Student: What surface of the target does this binder cover?

Tutor: The target is a DUF2795 domain-containing protein from Pseudonocardia. The binder, an antibody Fv, covers a largely helical face where acidic side chains border a hydrophobic patch, along with neighbouring loops. All structures and binding effects here are computed predictions, not measurements.

Student: Here are the sequences.

Target: MGQDDRPADPDRVPVTRVEVLDFVGDLFGRGPVPRAALLAAARAEDARARLHEVLDAALPDRPLTGLDDLWRHVDVPEDLGAVRGSPSPR

Starting design: VH: QVQLVQSGAEVKKPGSSVKVSCKASGYFFSTRVISWVRQAPGQGLEYLGYIFPYNDRINYNDKFKGRVTITADKSTSTAYMELSSLRSEDTAVYYCARRPPLYGKPSKGVWGQGTMVTVSS VL: DVVMTQSPLSLPVTLGQPASISCRSSQSVVNPLGDTLLYWFQQRPGQSPRRLIYKVSNRYSGVPDRFSGSGSGTDFTLKISRVEAEDVGVYYCMQLDGFVLTFGQGTKLEIK

The predicted pose of the binder on its target:
Amino acid sequence: MGQDDRPADPDRVPVTRVEVLDFVGDLFGRGPVPRAALLAAARAEDARARLHEVLDAALPDRPLTGLDDLWRHVDVPEDLGAVRGSPSPR
Amino acid sequence: QVQLVQSGAEVKKPGSSVKVSCKASGYFFSTRVISWVRQAPGQGLEYLGYIFPYNDRINYNDKFKGRVTITADKSTSTAYMELSSLRSEDTAVYYCARRPPLYGKPSKGVWGQGTMVTVSS
Amino acid sequence: DVVMTQSPLSLPVTLGQPASISCRSSQSVVNPLGDTLLYWFQQRPGQSPRRLIYKVSNRYSGVPDRFSGSGSGTDFTLKISRVEAEDVGVYYCMQLDGFVLTFGQGTKLEIK
Repeated sequence: MGQDDRPADPDRVPVTRVEVLDFVGDLFGRGPVPRAALLAAARAEDARARLHEVLDAALPDRPLTGLDDLWRHVDVPEDLGAVRGSPSPR
Repeated sequence: QVQLVQSGAEVKKPGSSVKVSCKASGYFFSTRVISWVRQAPGQGLEYLGYIFPYNDRINYNDKFKGRVTITADKSTSTAYMELSSLRSEDTAVYYCARRPPLYGKPSKGVWGQGTMVTVSS
Repeated sequence: DVVMTQSPLSLPVTLGQPASISCRSSQSVVNPLGDTLLYWFQQRPGQSPRRLIYKVSNRYSGVPDRFSGSGSGTDFTLKISRVEAEDVGVYYCMQLDGFVLTFGQGTKLEIK
């Protein structure tokens, strides 16, 4: 099946753990992470609207103790992988 | 600050093995892929493989399959690359590097300082 | 496999003049959102590679605005608007295929 080269609609692409980690993963190295810090990091890094929605809906109103705690609340697939585009002109 | 600090230079004989360490600091080690890249004198950058410490996912460049072993120790935030059956053409500077993000903005300081490995008889 | 080809491989430039480096890939690679995973690195003599540009055209923090990236599909360009002495080194394009790194051969920039 041929691949569609058009950019995906950001609101239709599922959020993944790789995406979450790209934005907020570094915060977890220094103890419990407040909900506000996670949301602020996503805003500061210009995360797409769907990532903001997922975090807003899922994160508890308490500090998260680590990645295991994060994944208990943020139920998303691990990754979607990179997608190969069209090859060079033949 | 994000840092990757590698072990010191090594001189090895052909047929032996070398294990280079890469200690990460300034971020949560398991959240990012660590890649290994080498550069022979006067040559370009050559990918060896990666490890994602989050789930221990590993990839090797097929050119080195069977000779390269990449591991990570989460308790010490350290990645390792071991190259066996060394040949003179394996003489190179070996780098560890933190993967650029697939999403969002990058962070600074993502390459280690390099480890010179010299293979000579 | 994705193959990255740079030109020129050697680029002598007069201080203050522009420089342009081309990178062509056999295949474009994107993330699921459609961002092209094409990157540029600078390696000064005796140093580790330094990141310059991510996702075709975005400068890393701390990279001077005289560096710019452009391109689409499989054809990409790194430009330096006014070359300075500290710009001497080798420039690499790289494509991120999943988590795999694929490098161009490098372009050696020298002051003539």

How do they meet?

Tutor: H: and L: mark the binder's heavy and light chains, target residues have no prefix, and numbering is sequential along each chain. H:R32, H:R98 and H:R99 form salt bridges with the acidic pair D22 and D26. H:F28, H:T31 and H:Y54 cover the patch around L21, F28, L67 and W71, while the light chain mostly meets loops.

Student: For the first round, how would you tag L:G98L: better, worse or tie?

Tutor: A predicted tie. Glycine in this CDR-L3 position grazes A82, and leucine only grazes G81, so the added bulk apparently finds little to bury. The starting sequence remains the working design.

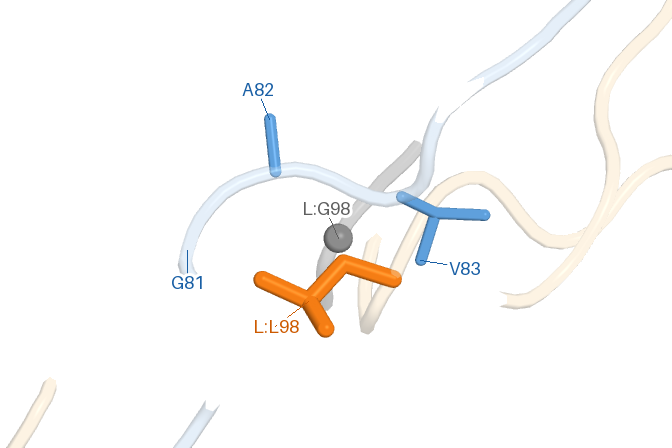
L:G98L near target G81, A82 and V83, with the old side chain gray, the new one orange and target residues blue. These views use one predicted model apiece and draw its polar contacts as dashes; the description keeps to bonds found in a majority of the models.

Student: Is H:R99F enhancing, neutral or detrimental for affinity?

Tutor: Enhancing, as modelled, so it enters the working design. This CDR-H3 arginine gives up its salt bridge to D22, and phenylalanine makes no lasting target contact. Nearby, D26 loses H:R98 but gains hydrogen bonds from H:T31 and the H:F28 backbone. The benefit may be indirect, through how the loops settle.

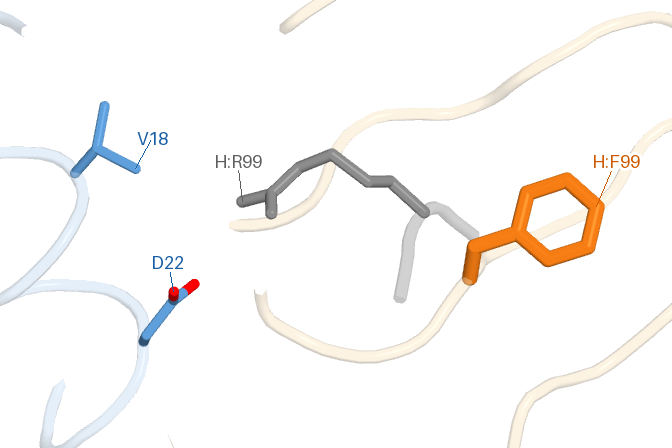
H:R99F with target V18 and D22.

Student: Should I expect H:P53A to leave binding intact or change it?

Tutor: Expect it intact, so the swap is not kept. Neither residue engages the target from this CDR-H2 position. D26 switches back from H:F28 and H:T31 to H:R98, which suggests that its choice of partner matters little by itself.

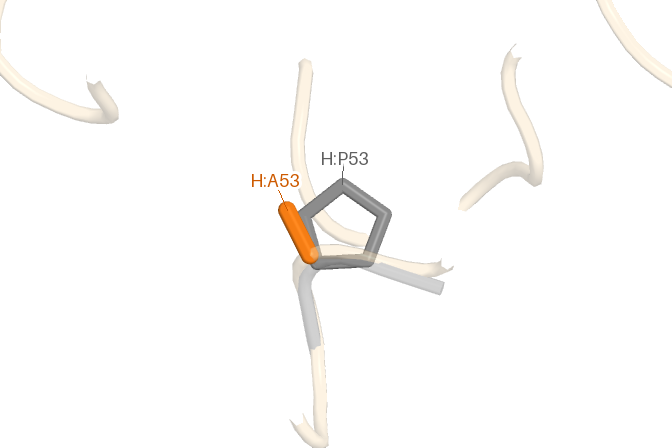
H:P53A, with no target residue near enough to draw.

Student: Does L:D97L bind more or less avidly than the working design?

Tutor: Less avidly, by prediction. The CDR-L3 aspartate forms a salt bridge with R84, whereas leucine finds no partner. The pose shifts, and L:S26 loses its backbone hydrogen bond to S88. The charge pair probably helps hold the target's tail.

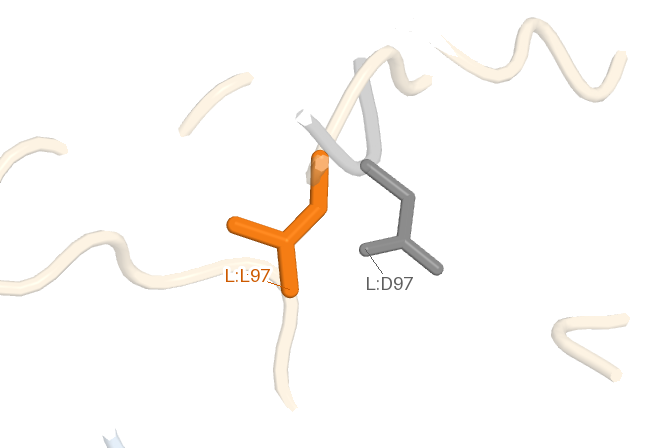
L:D97L, with the old binder laid onto the new pose and no target residue near enough to draw.

Student: Better, worse or tie for H:T31K/H:Y54F?

Tutor: Far worse in predicted binding. In CDR-H1, lysine reaches L67 but abandons threonine's contact with L21 and hydrogen bond to D26. In CDR-H2, phenylalanine still lies against L21 and W71 but lacks the hydroxyl for hydrogen bonding to R17 and W71. Either swap, or both, could be responsible.

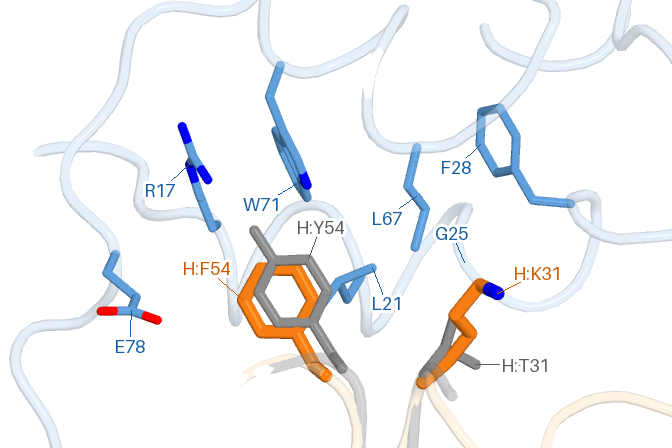
H:T31K/H:Y54F among target R17, L21, G25, L67 and W71.

Student: How would you classify the effect of H:T31Y?

Tutor: Detrimental to computed affinity. Tyrosine keeps L21 and G25, adds F28 and L67, and hydrogen bonds to the L67 backbone instead of D26. However, H:F28 loses its L67 contact and its bond to D26, so the large ring may be crowding a neighbour.

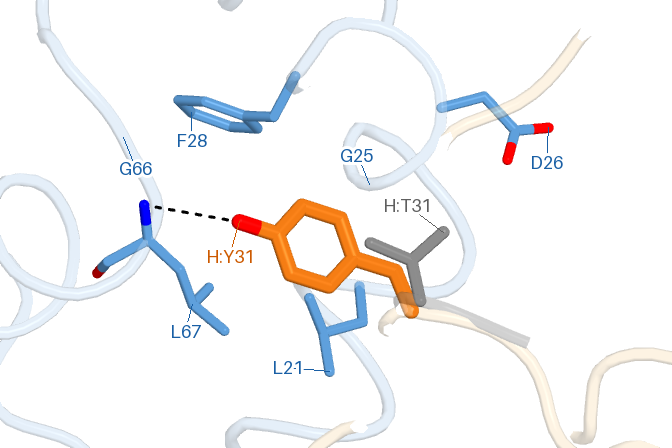
H:T31Y with target L21, G25, D26, F28 and L67.

Student: Would H:T31V change binding or leave it intact?

Tutor: Change it for the better, the prediction says, and it joins the working design. Valine rests on L21 and G25 as threonine does, without the hydrogen bond to D26. Replacing a hydroxyl with a methyl preserves the branched shape and plausibly suits this nonpolar spot.

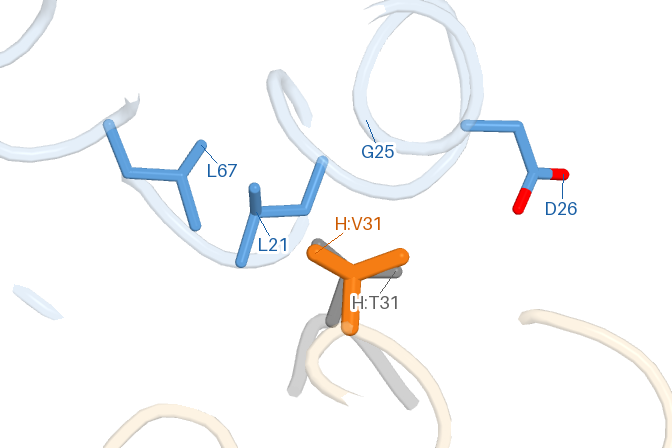
H:T31V beside target L21, G25, D26 and L67.

Student: Is H:V31N/L:S28L a more or less avid binder?

Tutor: Much less avid, as modelled. Asparagine restores a hydrogen bond to D26. In CDR-L1, leucine replaces an unengaged serine, touching S86 and P87 and pairing its backbone with G85. Yet D26 loses its salt bridge to H:R32 and its packing with H:F28. Those losses may outweigh the gains, though neither swap is isolated.

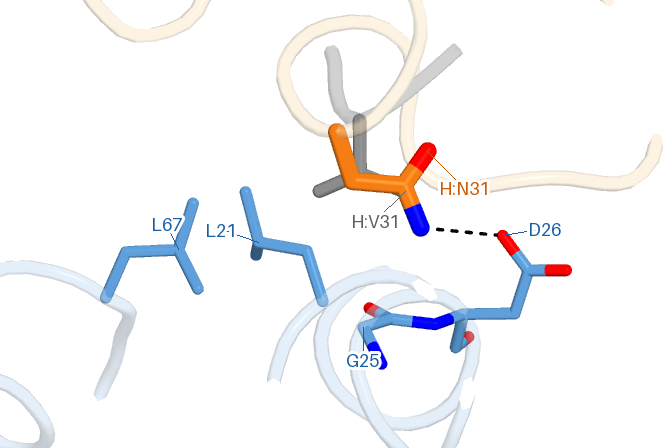
H:V31N with target L21, G25, D26 and L67.

Student: Which tag fits H:F28K/H:R57Y?

Tutor: Worse, by prediction. Lysine in CDR-H1 stays against target F28 and G29 but loses both the packing and the backbone bond with D26. Tyrosine in CDR-H2 reaches P87, where arginine has no stable contact, and the pose shifts. Losing the aromatic ring at H:28 is one possible cause.

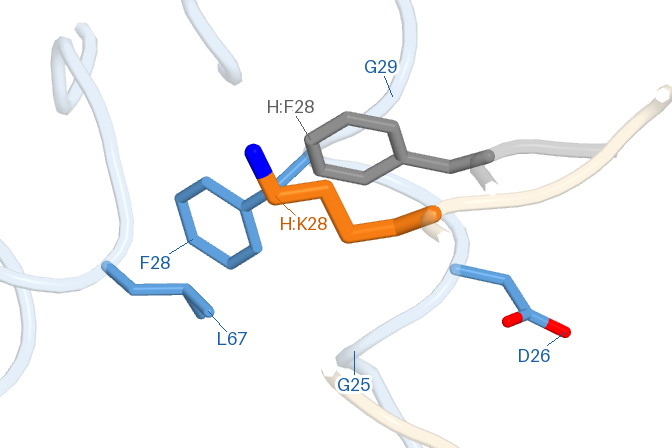
H:F28K facing target D26, F28 and G29.

Student: And H:F28I/H:F52Y: enhancing, neutral or detrimental?

Tutor: Detrimental to predicted affinity. Isoleucine still meets D26, F28 and G29, but the backbone hydrogen bond to D26 disappears. At H:52 in CDR-H2, either ring merely brushes V18 and L21. The contacts point toward H:28, but this pair alone cannot settle it.

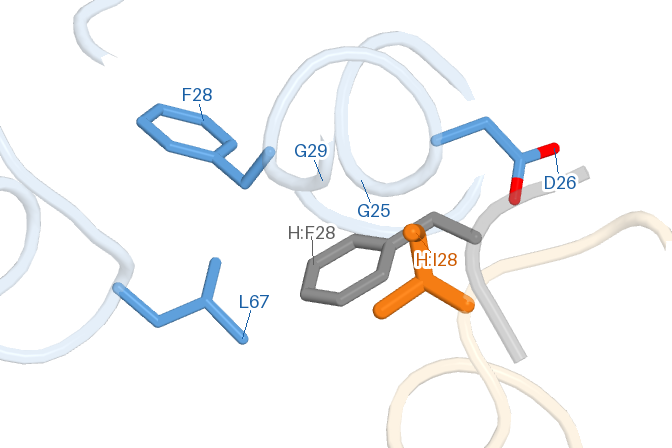
H:F28I facing target D26, F28 and G29.

Student: Does H:F52Y alone alter binding?

Tutor: It leaves predicted binding intact, and the working design stays as it is. Tyrosine skims V18 and L21 just as phenylalanine does. That implicates H:F28I in the previous round, perhaps because a flat ring fits beside G29 better than a branched chain.

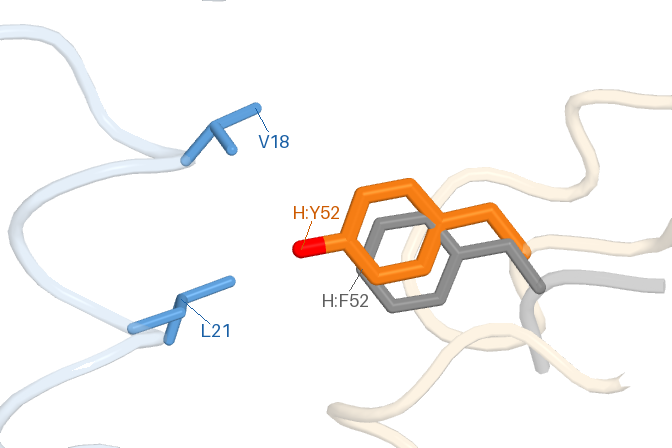
H:F52Y near target V18 and L21.

Student: Would H:Y54K bind more or less avidly?

Tutor: Far less avidly, as computed. Lysine gains a salt bridge to E78 but forfeits hydrogen bonds to R17 and W71 and packing against L21, L67 and W71. One charge pair seems a poor substitute for a ring that covers hydrophobic surface while placing a polar tip.

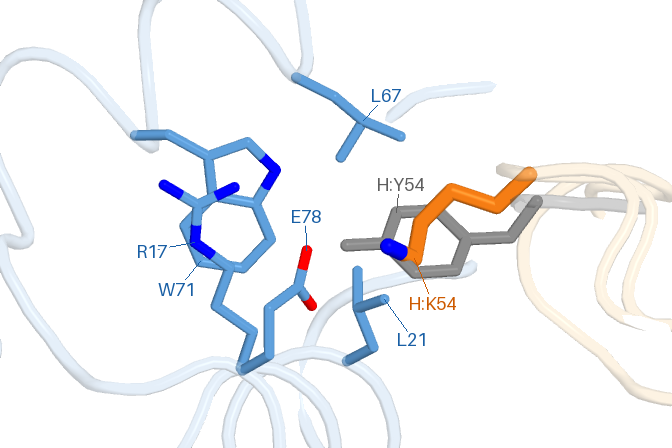
H:Y54K among target R17, L21, L67, W71 and E78.

Student: Is H:Y103A better, worse or a tie?

Tutor: A modelled tie, so tyrosine stays. Alanine in this CDR-H3 position lets go of V18 and E19, touches F23 and retains the backbone hydrogen bond to D22. The pose shifts and H:L102 settles against E19 and D22, possibly compensating for the missing ring.

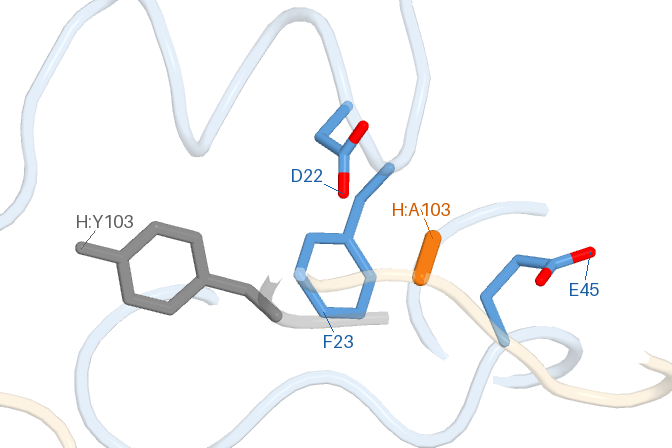
H:Y103A with target D22, F23 and E45, the old binder laid onto the new pose.

Student: How does H:V31H classify?

Tutor: Strongly detrimental to expected affinity. Histidine keeps L21 but loses G25, while H:F28 releases D26 and H:R32 loses its bond to the D22 backbone. As with tyrosine here, a ring appears to disturb the surrounding loop.

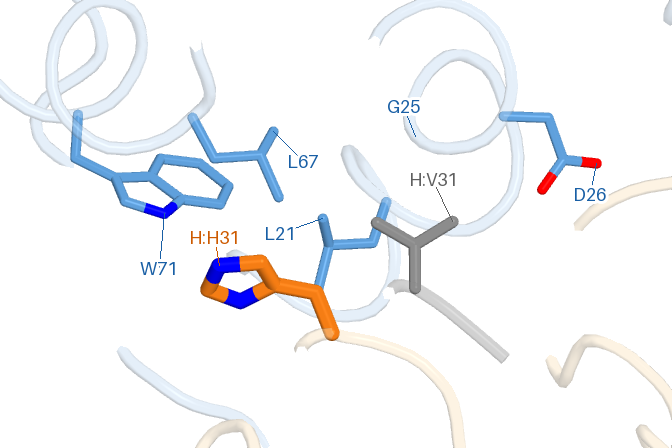
H:V31H with target L21, G25, D26, L67 and W71.

Student: Should I expect any change in binding from L:F99V?

Tutor: Expect a change for the worse. This CDR-L3 phenylalanine leans on V18, while valine has no steady contact. It is probably too short to cover that hydrophobic side chain.

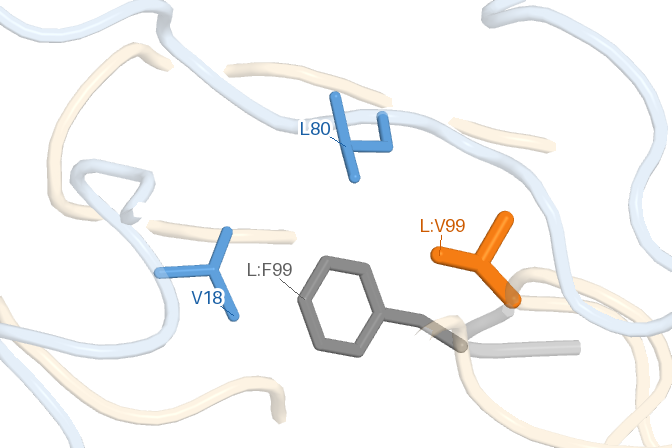
L:F99V near target V18 and L80.

Student: More or less avid with H:F52Y/H:L102G?

Tutor: More avid, by prediction, and both swaps enter the working design. H:Y52 still only skims V18 and L21. Glycine in CDR-H3 loses leucine's backbone bond to D22, but the pose shifts, bringing H:R32 against D22, H:P101 against V18 and H:Y103 against F23. Since H:F52Y alone ties, glycine probably lets the loop settle closer, though the two may cooperate.

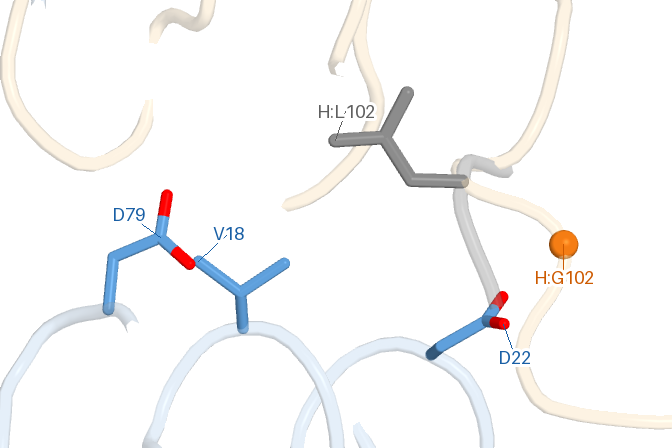
H:L102G with target V18, D22 and D79.

Student: What tag does H:P101G get?

Tutor: Worse, as modelled. Proline in CDR-H3 presses against V18 and D22, and glycine trades that for a backbone hydrogen bond to D22. The pose shifts and H:R32 loses its packing on D22. Proline likely supplies both nonpolar surface and stiffness beside the flexible H:G102.

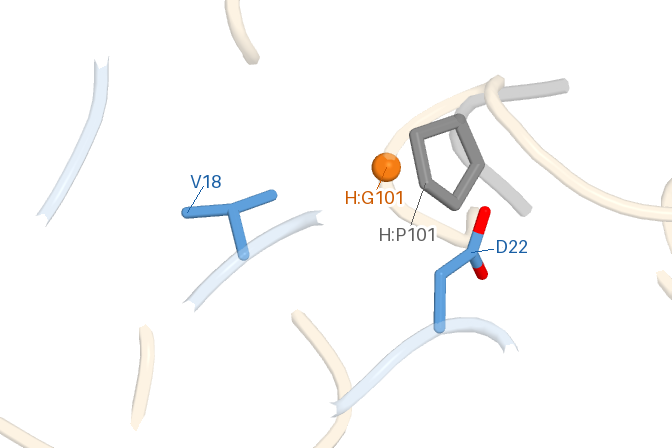
H:P101G with target V18 and D22.

Student: Which design comes out best overall?

Tutor: The one carrying H:V31 and its companions from the accepted rounds, H:T31V/H:F52Y/H:R99F/H:L102G. It is predicted to bind far better than the start, with a confidently modelled interface.

Final design: VH: QVQLVQSGAEVKKPGSSVKVSCKASGYFFSVRVISWVRQAPGQGLEYLGYIYPYNDRINYNDKFKGRVTITADKSTSTAYMELSSLRSEDTAVYYCARFPPGYGKPSKGVWGQGTMVTVSS VL: DVVMTQSPLSLPVTLGQPASISCRSSQSVVNPLGDTLLYWFQQRPGQSPRRLIYKVSNRYSGVPDRFSGSGSGTDFTLKISRVEAEDVGVYYCMQLDGFVLTFGQGTKLEIK

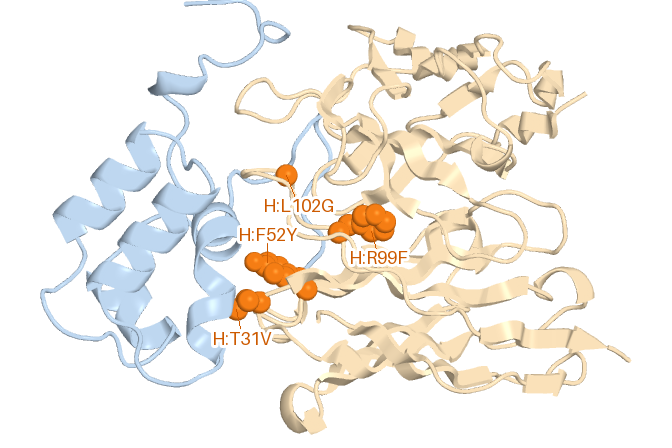
The final complex, with the target pale blue, the binder pale orange and side chains that differ from the start as orange spheres.

Student: So what does this target want from a binder?

Tutor: The predictions favor a close fit over the hydrophobic patch: phenylalanine at H:28, small branched valine at H:31 against L21 and G25, and tyrosine at H:54 bonding to R17 and W71. They also favor covering V18 with H:P101 and L:F99, with glycine at H:102 in the company of H:Y52. The acidic D22 and D26 are met by H:R32 and backbone hydrogen bonds, and not every salt bridge is worth keeping, since H:99 does better as phenylalanine.

They argue against bulky rings at H:31, lysine at H:54, glycine at H:101, a shorter side chain at L:99 and a hydrophobic replacement for L:D97. Above all, avoid buying a new contact at the cost of the packing around it.